Designing a minibinder against a STAS/SEC14 domain-containing protein

The binder covers a largely helical surface of a STAS/SEC14 domain-containing protein from Aurantimonas coralicida. Aliphatic and aromatic side chains share this surface with charged residues and adjoining loops. The 68-residue binder lays two helices against it.

Target sequence, possibly one domain of the protein: MFKEVPVEGENVIGFECSGTLTKADLEGLHAVLDVKLERMHKPSLVIFMEDFESYEDASAVLADVRIDMKHHDDLARVAVVANKVWLKWGTSLADLFTGADLKSFDPGDRDAALRWARGGS

Starting binder: SISEEEFEERLLRILDRMMRKGKEMGEEAYREAVPEALPIATFLYRMYLEEQRGERGERERERERERN

Co-folded model of the target and the binder:
Amino acid sequence: MFKEVPVEGENVIGFECSGTLTKADLEGLHAVLDVKLERMHKPSLVIFMEDFESYEDASAVLADVRIDMKHHDDLARVAVVANKVWLKWGTSLADLFTGADLKSFDPGDRDAALRWARGGS
Amino acid sequence: SISEEEFEERLLRILDRMMRKGKEMGEEAYREAVPEALPIATFLYRMYLEEQRGERGERERERERERN
């Protein structure tokens, strides 16, 4: 399940995911992101994935990738507070993005992720 | 070159095969396959987009060779 979460910071969007993500979940997230991007100039994105378990099927995976491909140049930074699996892939995913800086953070490092997304080091 | 829509259909079939095969092999194999599906799909999509740019660059280089 995806939901938008309130986060402190100028020009930062927060999402939280948990359990098994469906195609409908990712399409709902994409719709929220599109609305935000109409009103924000090159915002940063923070995704809290600590409770993420899986994708329901291949269509959910493709829906996630579609968001990344369509909007990777629309974002300044993308911070992921990952589970153990995402820490393994973080460096490889960063090499695939061209427009946005991507960084993974350990489970529980939400404050560090938010500081980095806002422009910190 | 193929359209983005056709590419996405092919990508979906690849991902569906991977995830269904993992599920048939058991819950642990499925859980290992799902994390791999995302970076694989991302990599293939990026390669497709870069290939579209490369084809334009090659055409421009070919025109330069014709002028020599």

All structures and binding effects described here come from computer prediction, not from laboratory measurement. Mutations are always in the binder. Each candidate is made from the current lead, the best design so far, and compared with it.

1. Problem: How does E36D+A41Q+L49V in helix 2 affect the starting design? Solution: The candidate is inferior by the score and is dropped. Originally E36 grazes target W89, A41 grazes target V65, and L49 rests on target M69. The mutant cannot be placed reliably on the target. A polar glutamine beside valine, or a shorter reach toward methionine, could be responsible, but the three effects cannot be separated.

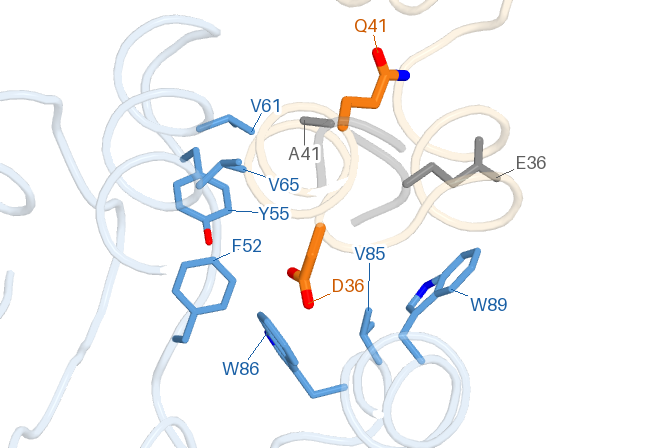
A41Q and E36D overlaid on the earlier design's pose near target V65 and W89, with old side chains gray, new ones orange and target residues blue. In every panel, a dashed line is a polar contact in that particular model; some don't hold up in repeat predictions, and the text doesn't count them.

2. Problem: What happens with L11Y in helix 1? Solution: It is expected to reduce affinity. L11 makes a hydrophobic contact with target L62, whereas tyrosine leaves the binding position uncertain. Its large, rigid ring may fit poorly where leucine meets leucine.

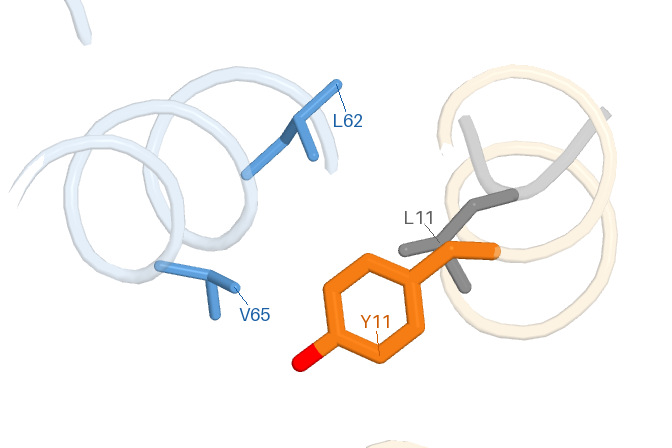
L11Y with target L62 and V65.

3. Problem: How does L12V in helix 1 compare? Solution: This candidate scores below the current lead. L12 lies against target A58 and S59, and with valine no dependable complex emerges. Valine is shorter and less favorable in a helix, so it may both miss these small residues and loosen the binder.

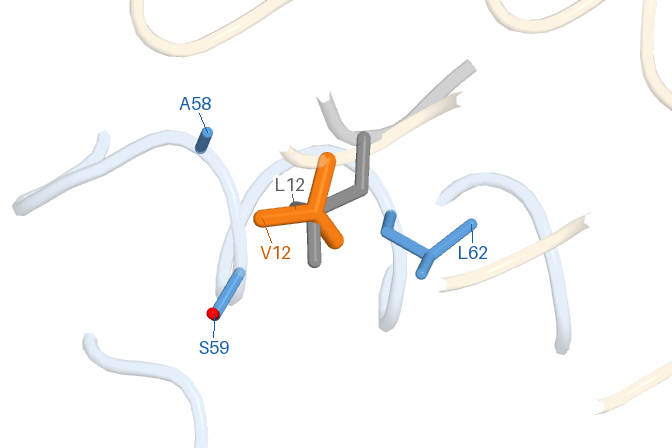
L12V with target A58, S59 and L62.

4. Problem: What does F43Q do in helix 2? Solution: The score is essentially unchanged, and the current lead stays. Glutamine touches target L96 as phenylalanine does, while binder P35 picks up target W86. An aromatic ring appears unnecessary at position 43.

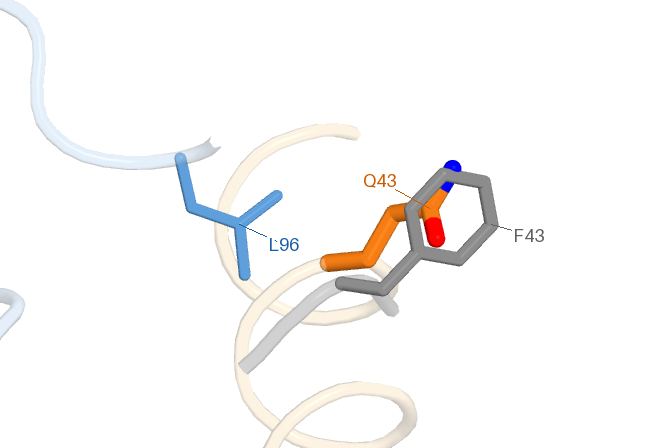
F43Q with target L96.

5. Problem: What follows from E8V in helix 1? Solution: The mutant underperforms in silico. E8 forms a salt bridge with target R66, which uncharged valine cannot supply, and the predicted arrangement becomes unreliable. The charge pair probably helps position this helix.

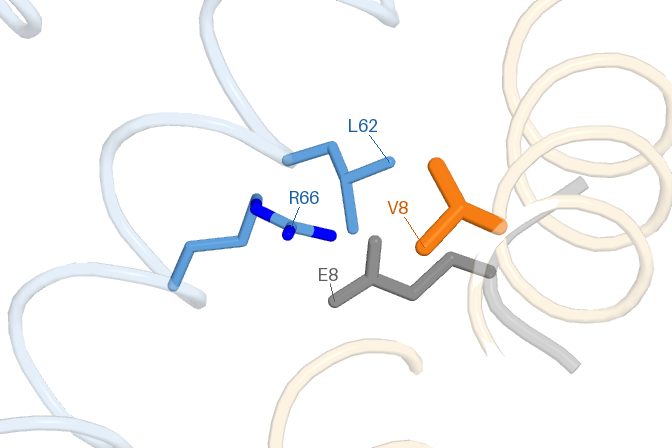
E8V with target L62 and R66.

6. Problem: How does the binder respond to L15H in helix 1? Solution: Predicted affinity falls. L15 sits against target A58 and V61, while the histidine version finds no convincing placement. These nonpolar neighbors offer a polar ring no side-chain hydrogen bonds, a likely reason for the decline.

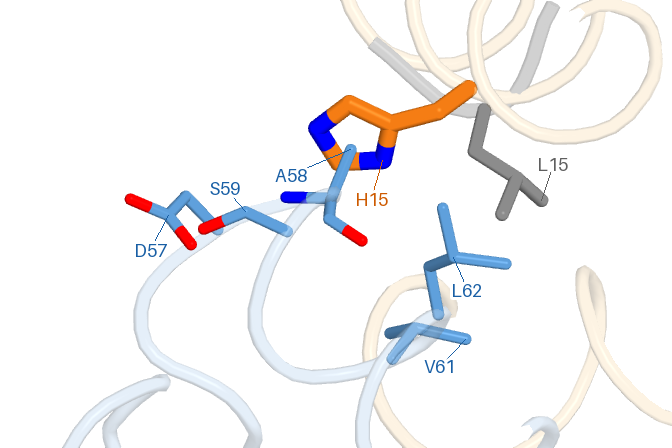
L15H overlaid on the earlier design's pose, near target A58, V61 and L62.

7. Problem: What is the effect of I40L in helix 2? Solution: It outperforms the starting design in silico and becomes the current lead. Neither side chain touches the target consistently, so direct contacts do not explain the gain. Leucine favors helices more than isoleucine does and may steady the binder's own fold.

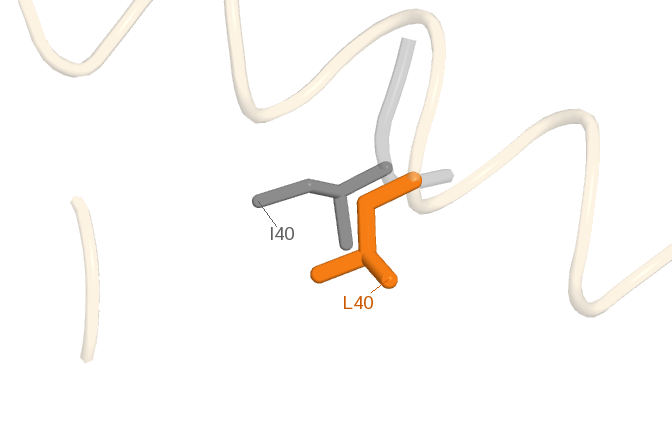
I40L, with no target residue close enough to show.

8. Problem: How does M19F in helix 1 fare? Solution: It is inferior by the score, so methionine stays. M19 fits against target D57, A58 and V61, but with phenylalanine the model cannot settle on a complex. A flexible chain may follow this surface better than a stiff ring.

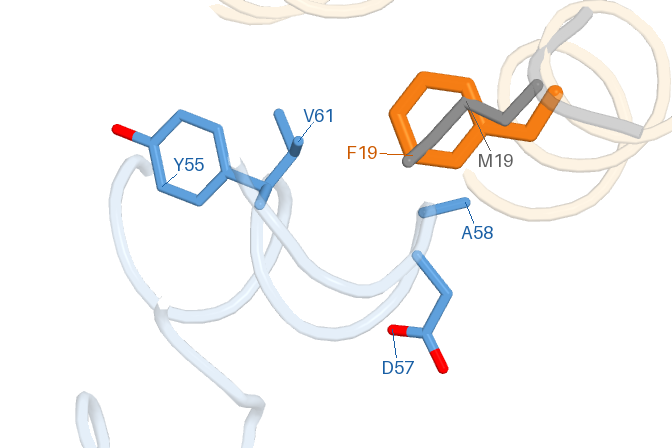
M19F with target Y55, D57, A58 and V61.

9. Problem: What comes of P35A in helix 2? Solution: It is expected to enhance affinity greatly and is carried forward. Proline contacts target V85 and W89, whereas alanine only brushes W89. Elsewhere, binder R31 gains target V85 and W86, binder L38 trades target D64 and W86 for Y55, and binder F43 leaves target L96. Proline interrupts helical hydrogen bonding, so replacing it plausibly lets the helix seat itself better.

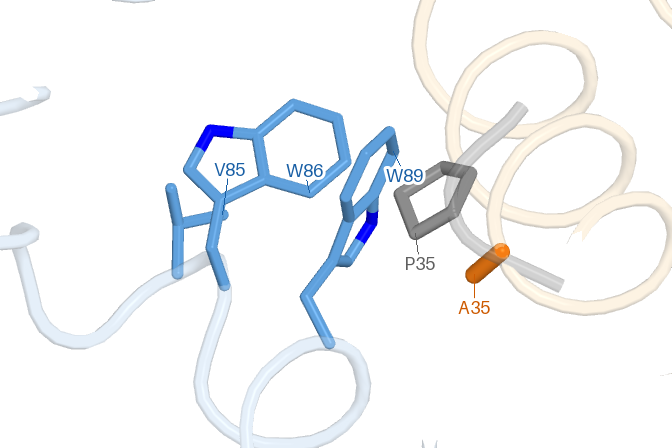
P35A with target V85, W86 and W89.

10. Problem: Where does L38F+P39V+M47Q in helix 2 rank? Solution: The candidate scores above the current lead and replaces it. L38 touches target Y55 and V61; F38 keeps both and adds D64, V65 and L93. Position 39 moves from target S92 to L96, and position 47 has no lasting target contact in either form. Binder R46 gains packing and a backbone hydrogen bond with target L96, while binder K23 loses its hydrogen bond to the backbone of target E56. Fuller hydrophobic packing and removal of another proline could both help, but no single mutation can be credited.

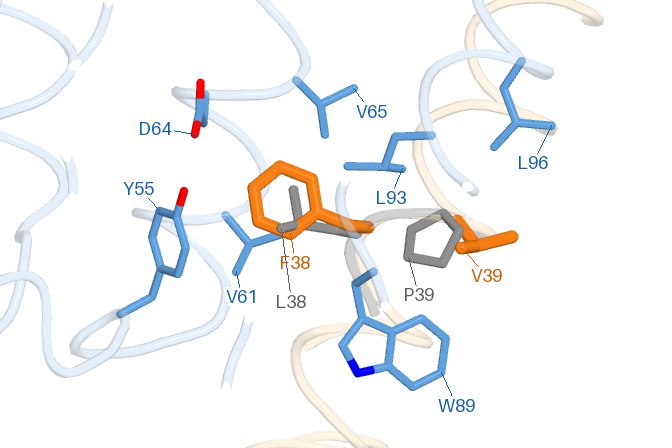
L38F and P39V with target Y55, V61, D64, V65, W89, L93 and L96.

11. Problem: What does V34A in helix 2 change? Solution: It scores about level with the current lead and is not adopted. Valine nestles against target Y55 and W86, while alanine only skims these, S54 and V61. Binder R31 and A35 lose their contacts, but binder Y30 reaches target S54 and binder E36 reaches target W89. Binder E27 also approaches the like-charged target E53. These shifts may roughly cancel.

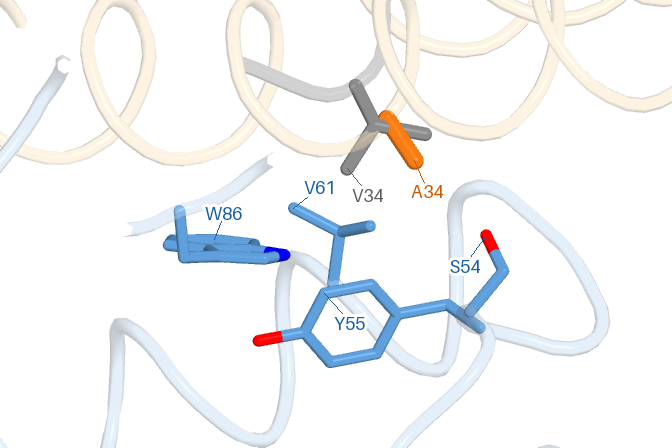
V34A with target S54, Y55, V61 and W86.

12. Problem: How does E32R+F38H+A41Y in helix 2 perform? Solution: It underperforms by a wide margin in silico. Position 32 still contacts target W89. H38 retains the hydrophobic neighbors of F38 and hydrogen-bonds to target D64, while Y41 only grazes target V65, which alanine meets closely. Binder R46 adds target M69. The new hydrogen bond may not repay burying a polar ring, and tyrosine may be too large, though neither is tested alone.

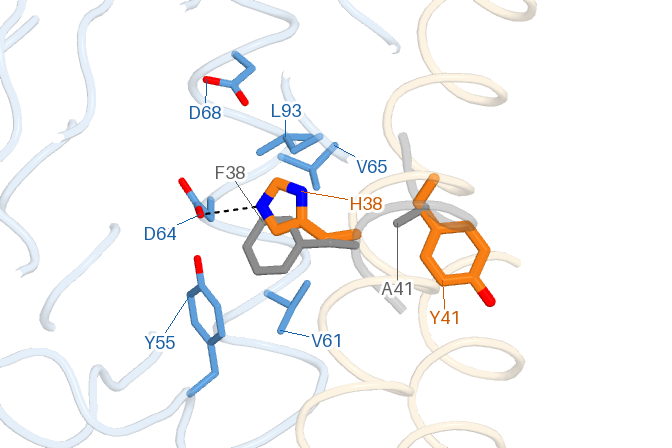
F38H and A41Y with target Y55, V61, D64, V65, D68 and L93.

13. Problem: What does E24K in helix 1 do to predicted binding? Solution: It makes little difference, and the current lead stands. Neither residue engages the target steadily, which may explain why reversing the charge is tolerated. Binder E28 gains a salt bridge with target K88, and binder R46 stops packing against target L96.

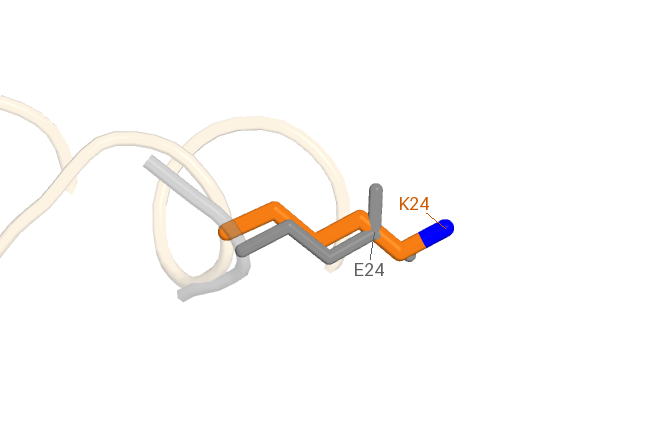
E24K, with no target residue near enough to draw.

14. Problem: How does E9R in helix 1 score? Solution: The two designs are comparable, so E9 is retained. Unlike its neighbor E8, this position has no regular target partner, before or after mutation. Charge seems to matter mainly where it meets a specific counterpart.

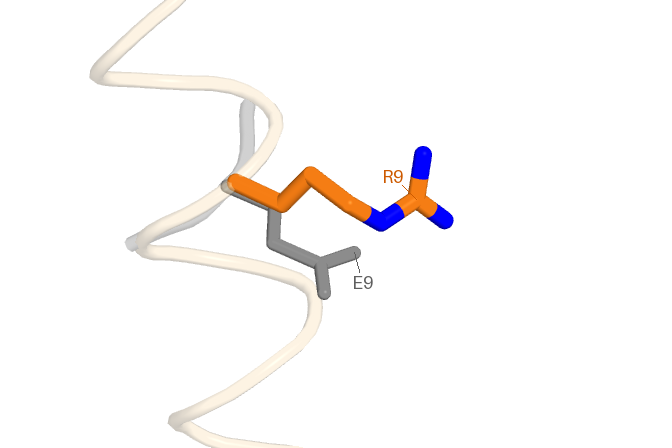
E9R, with no target residue in range.

15. Problem: What results from E4Y+E8V in helix 1 together with T42W in helix 2? Solution: The combination is expected to reduce affinity sharply. In the current lead, E4 and E8 form salt bridges with target K70 and R66, and T42 lies on target L96. The candidate lacks both charges and has no trustworthy bound arrangement. E8V is already unfavorable alone in candidate 5; losing E4 and introducing a bulky tryptophan may add to the damage.

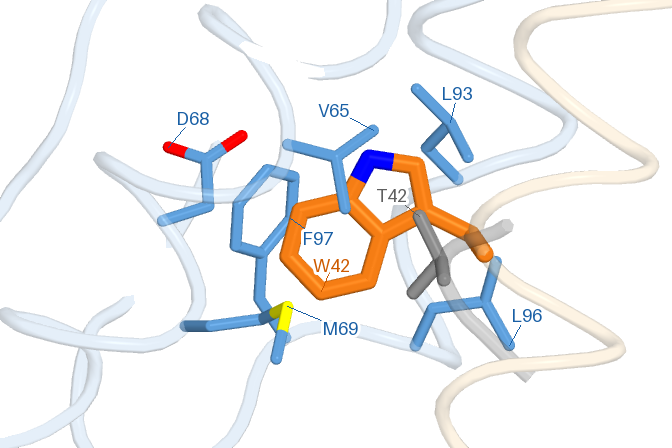
T42W with target V65, D68, M69, L93, L96 and F97.

16. Problem: What is the outcome of M25K in helix 1? Solution: The score barely moves, and the mutation is left behind. Neither side chain keeps contact with the target, which fits the tolerance for a charge here. Binder R46 loses its packing against target L96 without evident cost.

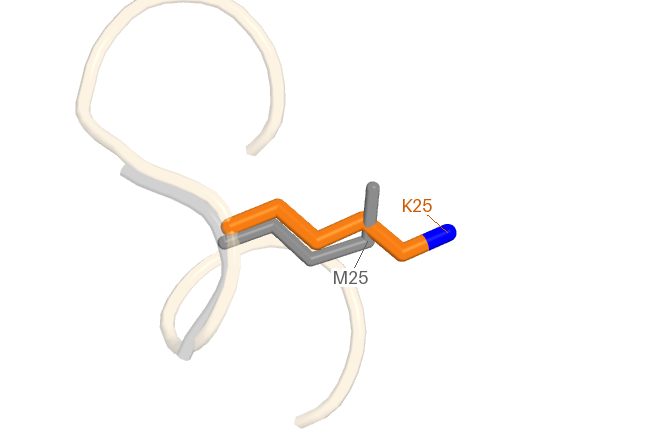
M25K, with no target residue close enough to include.

17. Problem: How does R31Y+F38L+A41I in helix 2 measure up? Solution: It scores far below the current lead. Y31 keeps target V85 but loses W86. L38 holds only target V61 and L93, giving up Y55, D64 and V65, while I41 still meets V65. Binder Y30 loses its hydrogen bond to the backbone of target E56, although binder L15 gains target A58, V61 and L62. Thinner packing at position 38 is a plausible cause, but the other mutations may share the blame.

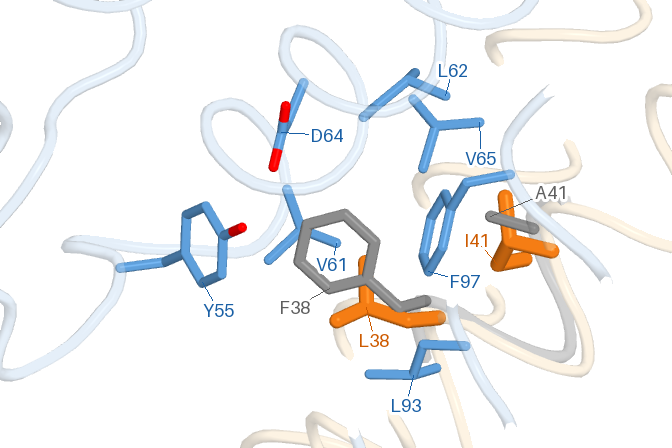
F38L and A41I with target Y55, V61, L62, D64, V65, L93 and F97.

18. Problem: What happens with R31M in helix 2? Solution: This candidate is inferior by the score, and arginine stays. Methionine preserves the contacts with target V85 and W86. Binder V39 shifts from target L96 to W89, while binder E36 gains W89 and binder F43 gains L96. These contacts do not clearly explain the decline. Arginine may offer a favorable positive charge near the ring of target W86, which neither methionine nor tyrosine provides.

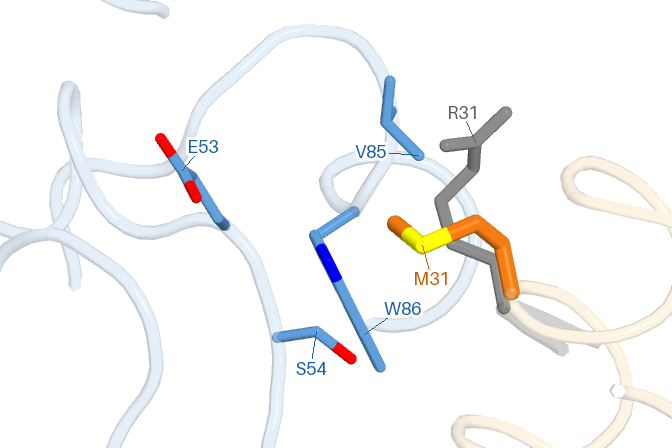
R31M with target E53, S54, V85 and W86.

The best design overall is candidate 10, carrying P35A+L38F+P39V+I40L+M47Q. It scores far above the starting design, and its interface is predicted with confidence.

Final binder: SISEEEFEERLLRILDRMMRKGKEMGEEAYREAVAEAFVLATFLYRQYLEEQRGERGERERERERERN

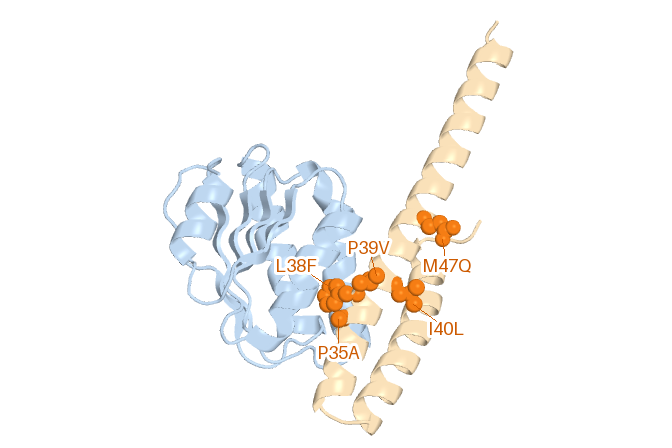
The final complex, with the target pale blue, the binder pale orange and side chains that differ from the start as orange spheres.

What does this target want from a binder? On helix 1, the predictions favor aliphatic or flexible hydrophobic side chains, namely L11, L12, L15 and M19, facing the target stretch from D57 to L62. Acidic E4 and E8 pair with target K70 and R66, with the clearer evidence for E8.

On helix 2, they favor alanine over proline at 35 and leucine over isoleucine at 40. F38, adopted together with V39, spans target Y55, V61, D64, V65 and L93. Binder R31 lies against target V85 and W86, and binder Y30 hydrogen-bonds to the backbone of target Y55 and E56. Farther along, binder V39, T42 and R46 meet target L96, while binder Y45 and L49 cover target M69.

The predictions argue against rings at binder positions 11, 15 and 19, valine at 8 or 12, and methionine at 31. Replacing F38 with histidine or leucine, or enlarging A41 or T42, also looks risky, although these changes appear only in combinations. Positions 9, 24, 25, 34 and 43 tolerate the substitutions tried, with no predicted gain.